The target was a CUB domain of rat (Rattus norvegicus) cubilin. Its site combined strands and adjoining loops, with aromatic and aliphatic side chains among polar ones, and the binder was a nanobody.

Target sequence: CGGTYNATSTPQNASSPHLSNIGRPYSTCTWVIAAPPQQQVQITVWDLQLPSQDCSQSYLELQDSVQTGGNRVTQFCGANYTTLPVFYSSMSTAVVVFKSGVLNRNSQVQFSYQIA

Starting nanobody: QVQLVESGGGLVQAGDSLRLSCAASGRTFRGAYMGWFRQALGKEREFVAVIKWRSGSTYYTDSVKGRFTISRDNAKNTVYLQMNSLKPEDTAVYYCARSLFSLGNPEELVGFVNYWGQGTQVTVSS

Structure prediction before any mutation:
């Protein structure tokens, strides 16, 4: 899950993998989204379920990749979200990080990305 | 790193005008909005005015409509707040703010501000 992707003017979808089994620790999915120089990445999260209250093991982060060590990070955890704002990167790169915990049967994210 | 530097605060009398400036350093402010919030002594920080980057649309809290004007200078990466007809109730620390998120209701944006300035005091005496 995750990887490096180029945003286009058309929205493209991404989602967390379906997790049907208990008992496997889960890794972090990382999407690096790039727009052309001087353009922004727009990310619309339209499904986000994070039922675990353990924010060390289950979360979504939207990172504004402005520079190493200076990235601004917005973290979501501990709820099933029904409304999320639209995210716009400061520069031409954004990073989406989704971590699912060990007991994450209902944790998921679905989002789209595009040139803003 | 983005830094937001406010200037222009001070002590004035009711009816006077002030102009606040906020310069963003190190980056463009091509996020979702920039704007101004204020915090009076003993109160929560509240929305005053925002300007959305992409549309240029401006939004104001009701108590300042008709008196305050937000504007921007994209070449200088600076946002201004012109405050006319100041009232004692406008006394507060004014904070420049920048957000990467867009919401339909600007009053909810306080929870989604990504960058805050250090604040500038505005005091309006009667």
């Amino acid at each position: 899950c995750g990887g490096t992707y180029n945003a286009t003017s058309t929205p493209q979808n991404a989602s967390s993998p379906h997790l049907s089994n208990i008992g496997r620790p889960y890794s972090t999915c990382t999407w690096v989204i790039a727009a052309p120089p001087q353009q922004q990445v727009q990310i619309t999260v339209w499904d986000l379920q994070l039922p675990s209250q353990d924010c060390s093991q289950s979360y979504l982060e939207l990172q504004d990749s402005v520079q190493t060590g200076g990235n601004r990070v917005t973290q979501f955890c501990g709820a099933n979200y029904t409304t999320l704002p639209v995210f716009y990167s400061s520069m031409s790169t954004a990073v989406v990080v989704f971590k699912s915990g060990v007991l994450n049967r209902n944790s998921q994210v679905q989002f789209s990305y595009q040139i803003a | 790193q983005v830094q937001l530097v406010e200037s222009g605060g001070g002590l004035v009398q009711a009816g006077d005008s002030l102009r606040l400036s906020c310069a963003a350093s190190g980056r463009t402010f091509r996020g979702a909005y920039m704007g101004w919030f204020r915090q009076a002594l003993g109160k929560e920080r509240e929305f005053v005015a925002v300007i959305k980057w992409r549309s240029g649309s401006t939004y104001y809290t009701d108590s300042v409509k008709g008196r305050f004007t937000i504007s921007r200078d994209n070449a200088k990466n600076t946002v201004y707040l012109q405050m006319n007809s100041l009232k004692p109730e406008d006394t507060a620390v004014y904070y420049c703010a920048r957000s990467l998120f867009s919401l339909g209701n600007p009053e909810e944006l306080v929870g989604f501000v990504n960058y805050w300035g250090q604040g500038t005091q505005v005091t309006v005496s009667s």

All structures and binding outcomes were computational estimates, and none was measured. Residues were numbered sequentially along each chain, not by an antibody scheme. Each variant was made from the running best, initially the starting nanobody.

Variant 1 changed phenylalanine 101 to tryptophan, and predicted affinity declined from the running best. In CDR3, Phe101 had rested against target Leu62, Thr74, Phe76, Pro85 and Phe87. The variant could not be placed reliably on the target, perhaps because the larger ring fitted this mostly hydrophobic patch poorly.

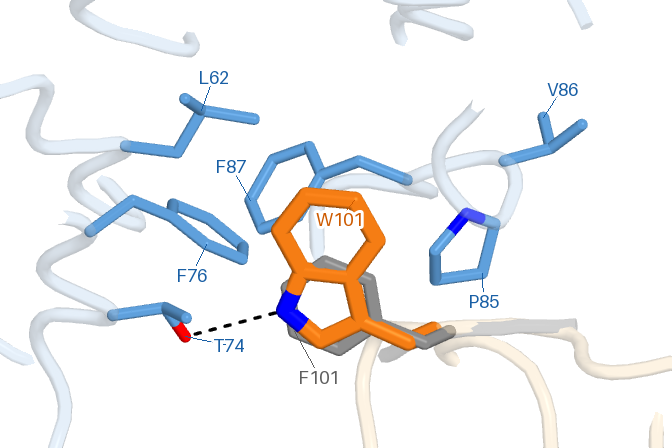
Phenylalanine 101 (gray, old) to tryptophan (orange, new), with target residues in blue, including Leu62, Phe76 and Phe87. Throughout, dashed lines are the polar contacts of just the one model drawn; some don't hold up in repeat predictions, and the text doesn't count them.

Variant 2, tryptophan 53 to tyrosine with asparagine 114 to tryptophan, greatly reduced predicted binding. Trp53 in CDR2 had only grazed target Gln40, while Asn114 in CDR3 had hydrogen-bonded to target Thr74. No dependable complex emerged, and the two effects could not be separated.

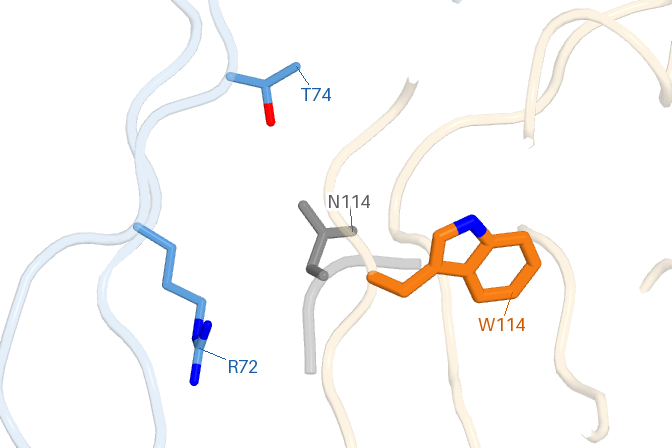
Asparagine 114 to tryptophan, with target Arg72 and Thr74.

Variant 3 changed arginine 30 to leucine; predicted binding was preserved. Arg30 in CDR1 had hydrogen-bonded to the backbone of target Gln38 and lain against Gln40, whereas leucine merely brushed Gln40. The arginine's contacts thus seemed to offer little net benefit. Leucine was not adopted.

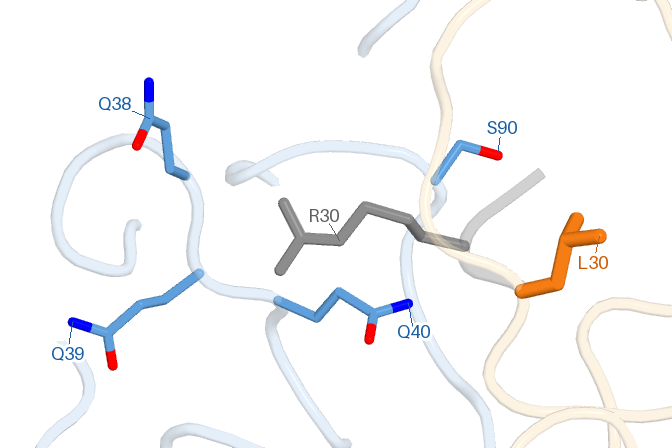
Arginine 30 to leucine, with target Gln38, Gln39, Gln40 and Ser90.

For variant 4, serine 102 to arginine, computed affinity stayed level with the running best. This CDR3 position kept its backbone hydrogen bond to target Val86, while its packing shifted from target Tyr88 to Val86 and it gained a hydrogen bond to Tyr88. The long, charged side chain was accommodated but not carried forward.

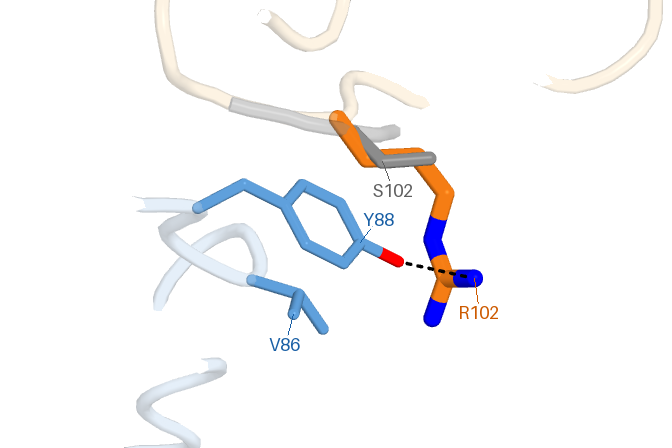
Serine 102 to arginine, with target Val86 and Tyr88.

Variant 5, phenylalanine 112 to asparagine, reduced predicted binding. Phe112 in CDR3 had packed against target Pro85, a favorable pairing of rings that a small amide would probably not reproduce. The variant's own contacts were uncertain.

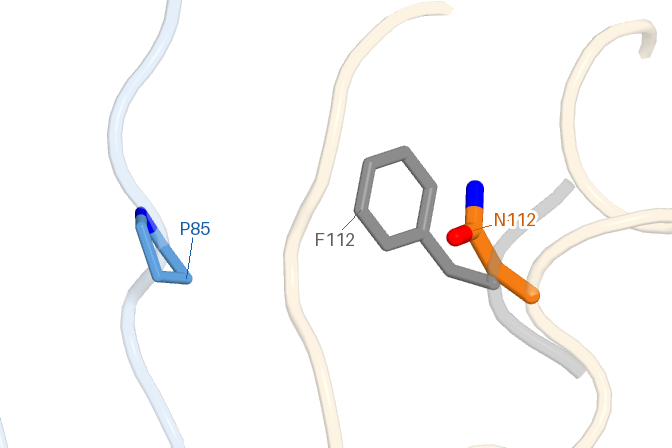
Phenylalanine 112 to asparagine, with target Pro85.

Variant 6 changed glycine 31 to lysine and phenylalanine 112 to glycine; modelled binding was sharply diminished. Gly31 in CDR1 had lightly touched target Gln40 and Tyr88. Crowding there, loss of the ring against target Pro85, or both might have contributed, but no reliable structure resulted.

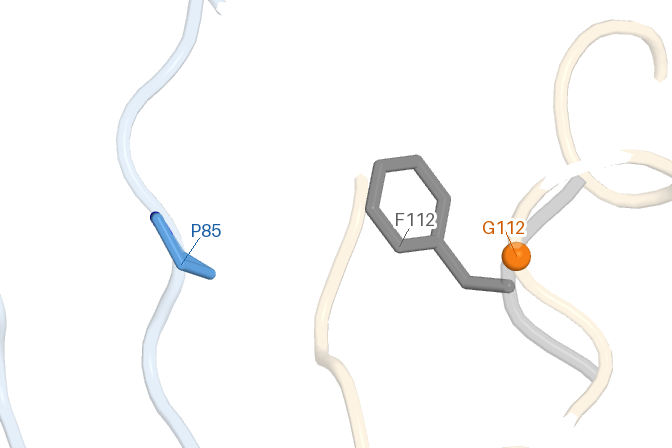
Phenylalanine 112 to glycine, with target Pro85.

For variant 7, phenylalanine 101 to valine with tyrosine 115 to arginine, predicted affinity was about unchanged. Valine reached only Thr74 and Phe87 of the target patch, and Arg115 in CDR3 put a like charge near target Arg72, where tyrosine had packed. Elsewhere, binder Gly104 and Glu108 gained hydrogen bonds to target Thr83 and Thr82, respectively, and binder Phe112 moved from target Pro85 to Thr74. This rearrangement may have offset the losses. Neither substitution was kept.

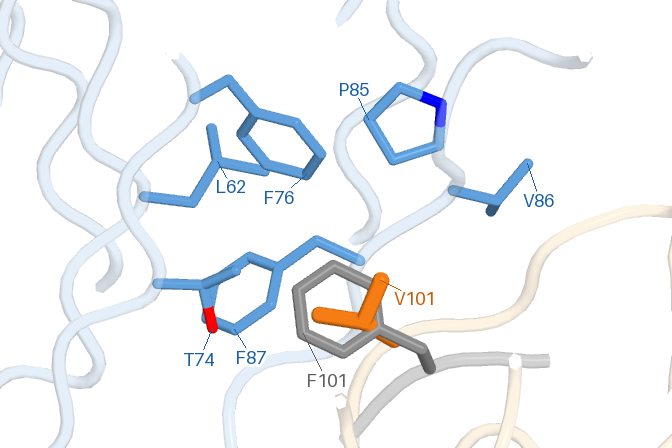
Phenylalanine 101 to valine, with target Leu62, Thr74, Phe76, Pro85 and Phe87.

Variant 8, leucine 103 to tyrosine with phenylalanine 112 to isoleucine, weakened predicted binding. Both original CDR3 residues had leaned on target Pro85. Their replacements may have fitted it less well, although the model was too uncertain to show this.

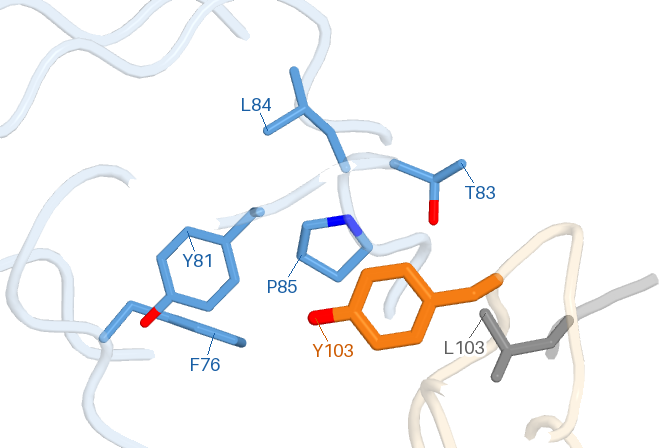
Leucine 103 to tyrosine, with target Phe76, Tyr81, Thr83, Leu84 and Pro85.

Variant 9 changed asparagine 114 to glutamine; computed binding was maintained. The longer amide still hydrogen-bonded to target Thr74, apparently serving the same role. The starting nanobody remained the running best.

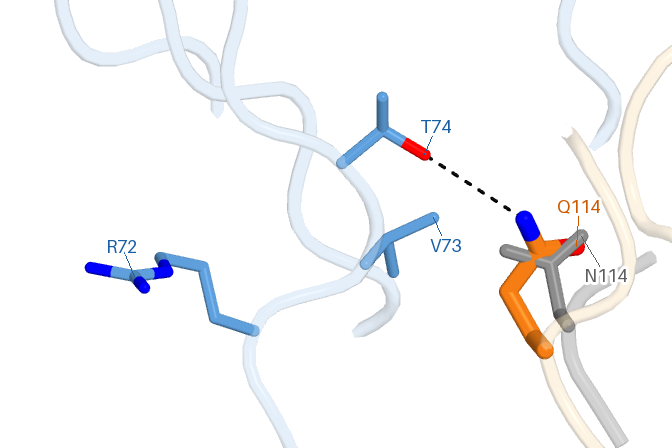
Asparagine 114 to glutamine, with target Arg72, Val73 and Thr74.

For variant 10, arginine 30 to glycine, predicted affinity improved over the running best. The arginine's contacts gave way to a backbone-to-backbone hydrogen bond with target Ser90. Binder Phe29 also bonded to that backbone and packed against target Gln38 and Gln39. Since leucine had made no difference, the gain plausibly came from glycine's small size or flexibility rather than from losing the charge. This variant became the running best.

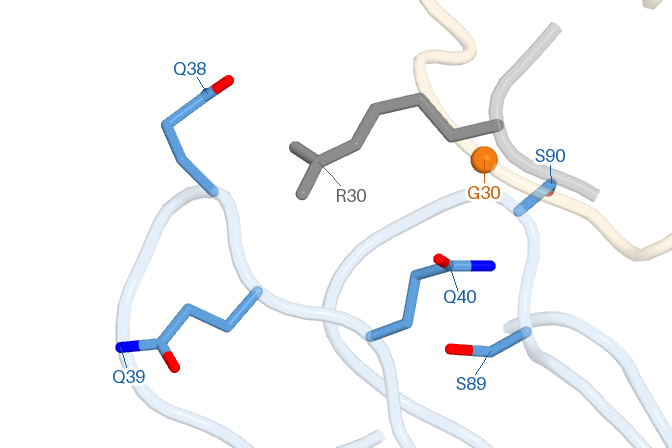
Arginine 30 to glycine, with target Gln38, Gln39, Gln40, Ser89 and Ser90.

Variant 11, serine 102 to isoleucine, lowered predicted binding. Isoleucine kept the backbone bond to target Val86 and the packing against Tyr88, but binder Phe112 lost contact with target Pro85. Arginine had been tolerated here, so branching or hydrophobicity, more than size, may have disturbed the loop.

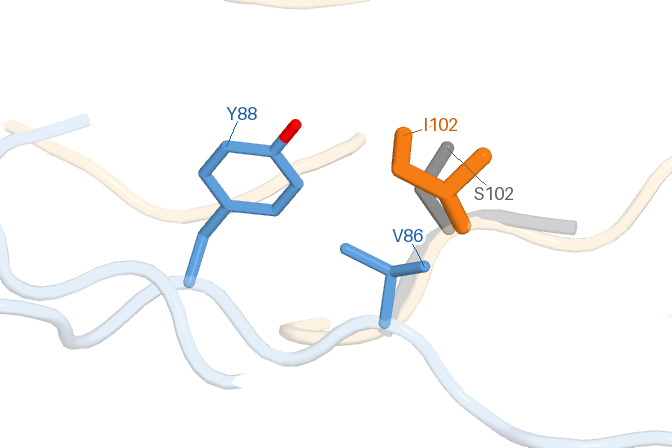
Serine 102 to isoleucine, with target Val86 and Tyr88.

Variant 12 changed leucine 100 to tryptophan and asparagine 114 to serine; expected binding was greatly diminished. Leu100 in CDR3 had packed against target Asp64, Phe87 and Ser90. Tryptophan kept a backbone bond to target Tyr88, reached Val73 and hydrogen-bonded to Asp64 and Ser90. However, binder position 114 lost its already faint contacts, and binder Phe29 let go of target Gln39 and Ser90. The bulky ring may have gained contacts at CDR1's expense, although its effect was not isolated.

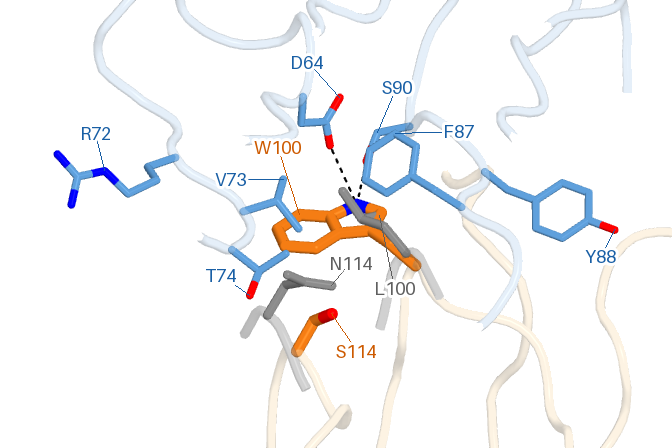
Leucine 100 to tryptophan and asparagine 114 to serine, with target Asp64, Val73, Thr74, Phe87 and Ser90.

For variant 13, lysine 52 to methionine with leucine 100 to methionine, predicted affinity rose. Position 52 in CDR2 made no persistent target contact before or after. Met100 left target Asp64 and lay against Val73, Phe87, Ser89 and Ser90, keeping the backbone bond to Tyr88. Binder Arg98 and Ser102 gained hydrogen bonds to target Ser90 and Val86, respectively. Binder Phe29 lost its contacts here too, so that loss alone was unlikely to explain variant 12. Flexible methionine may have suited the surface better than leucine, but neither substitution was tested alone. Both entered the running best.

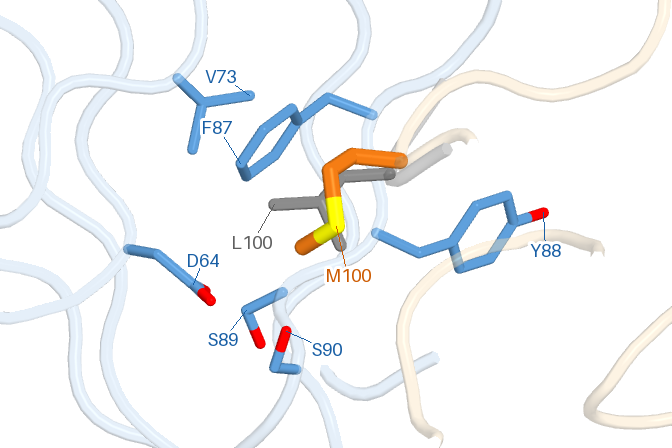
Leucine 100 to methionine, with target Asp64, Val73 and Phe87 through Ser90.

Variant 14, alanine 32 to methionine with arginine 54 to threonine, cut predicted binding severely. Position 32 in CDR1 only skimmed target Tyr88 in either form. Arg54 in CDR2 had hydrogen-bonded to target Gln40 and the Ala116 backbone and packed against Tyr88 and Ala116, whereas threonine held no lasting contact. Binder Gly31 and Arg98 also lost hydrogen bonds, though Tyr115 gained packing against target Arg72. Losing the arginine's reach was a likely but unproven cause.

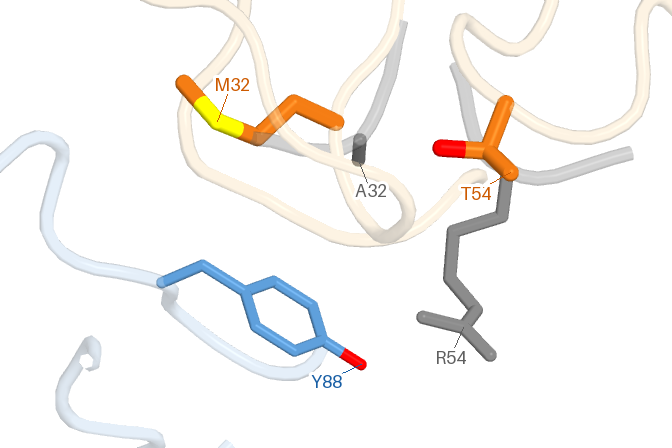
Arginine 54 to threonine and alanine 32 to methionine, with target Tyr88 and the old binder overlaid on the new pose.

Variant 15 changed phenylalanine 101 to lysine and serine 102 to methionine; computed binding was much diminished. No trustworthy complex was obtained. A charge would probably have been costly in the patch around target Phe76 and Phe87, and methionine lacked the hydroxyl with which serine had bonded to the backbone of target Val86.

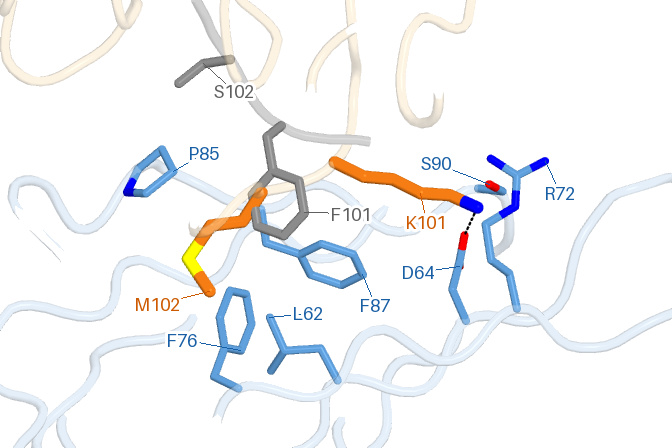
Phenylalanine 101 to lysine and serine 102 to methionine, with target Leu62, Phe76, Pro85 and Phe87.

For variant 16, serine 102 to leucine with phenylalanine 112 to tyrosine, predicted affinity fell far below the running best. Leucine kept the backbone bond to target Val86 but lost the side-chain one and packed against Tyr88 instead. Phe112 had covered target Phe76, Leu84 and Pro85, whereas tyrosine met only Pro85, as binder Leu103 now did too. Removing a bonded hydroxyl and adding one near a nonpolar surface could each have hurt.

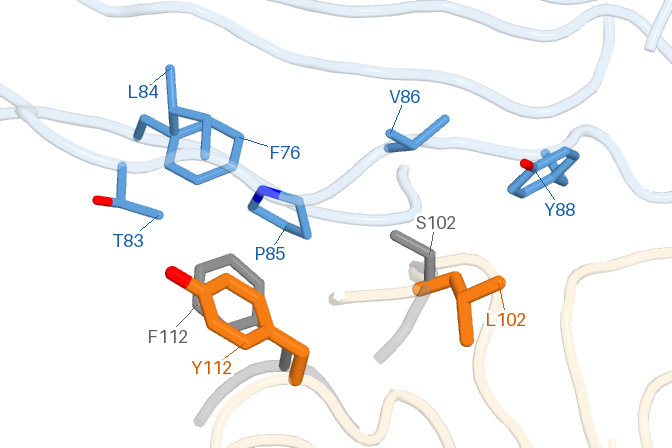
Serine 102 to leucine and phenylalanine 112 to tyrosine, with target Phe76, Leu84, Pro85, Val86 and Tyr88.

Variant 17, glycine 31 to asparagine with arginine 98 to valine, strongly reduced predicted binding. The Gly31 backbone had hydrogen-bonded to target Gln40 and Ser89, and Arg98 in CDR3 to target Ser90. Valine could not supply that side-chain bond, and asparagine may have hindered CDR1's close approach, but the variant's placement was unresolved.

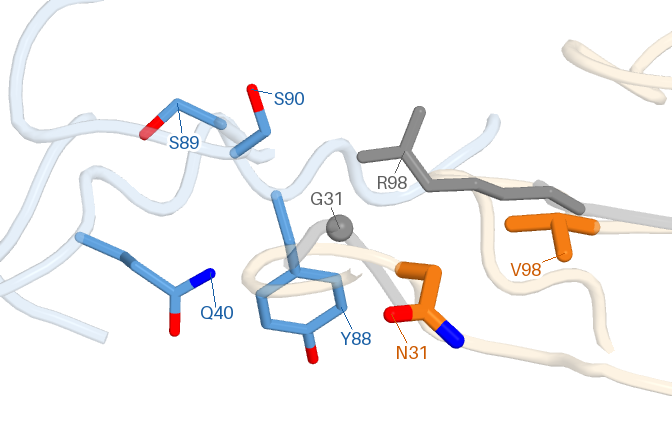
Glycine 31 to asparagine and arginine 98 to valine, with target Gln40, Tyr88, Ser89 and Ser90.

The best design overall was variant 13, which carried arginine 30 to glycine, lysine 52 to methionine and leucine 100 to methionine. It was predicted to bind far better than the starting nanobody, and its interface was modelled with confidence.

Final nanobody: QVQLVESGGGLVQAGDSLRLSCAASGRTFGGAYMGWFRQALGKEREFVAVIMWRSGSTYYTDSVKGRFTISRDNAKNTVYLQMNSLKPEDTAVYYCARSMFSLGNPEELVGFVNYWGQGTQVTVSS

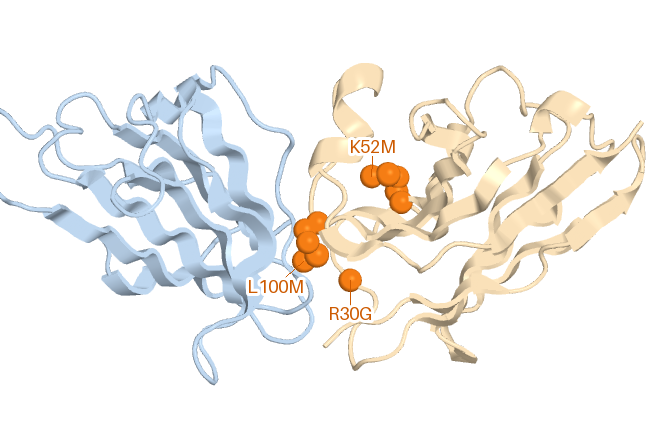
The final complex, with the target pale blue, the binder pale orange and side chains that differ from the start as orange spheres.

Taken together, the predictions favored a CDR3 that covered the target's hydrophobic surface: Phe101 against target Leu62, Phe76, Pro85 and Phe87, Phe112 against target Phe76, Leu84 and Pro85, and a flexible nonpolar residue at 100 beside target Val73 and Phe87. Backbone bonds from binder positions 100 and 102 to target Tyr88 and Val86 held this loop, with a polar side chain preferred at 102. Around that core, the models favored glycines at binder positions 30 and 31, a long Arg54 reaching target Gln40, Tyr88 and Ala116, Arg98 bonded to target Ser90, and an amide at 114 for target Thr74. In the binder, they disfavored tryptophan at 101, isoleucine at 102 and asparagine at 112. On the weaker evidence of paired substitutions, they also argued against a charge at 101, tryptophan at 100 or 114, other replacements of Phe112, larger residues at 31 and shortening Arg54 or Arg98.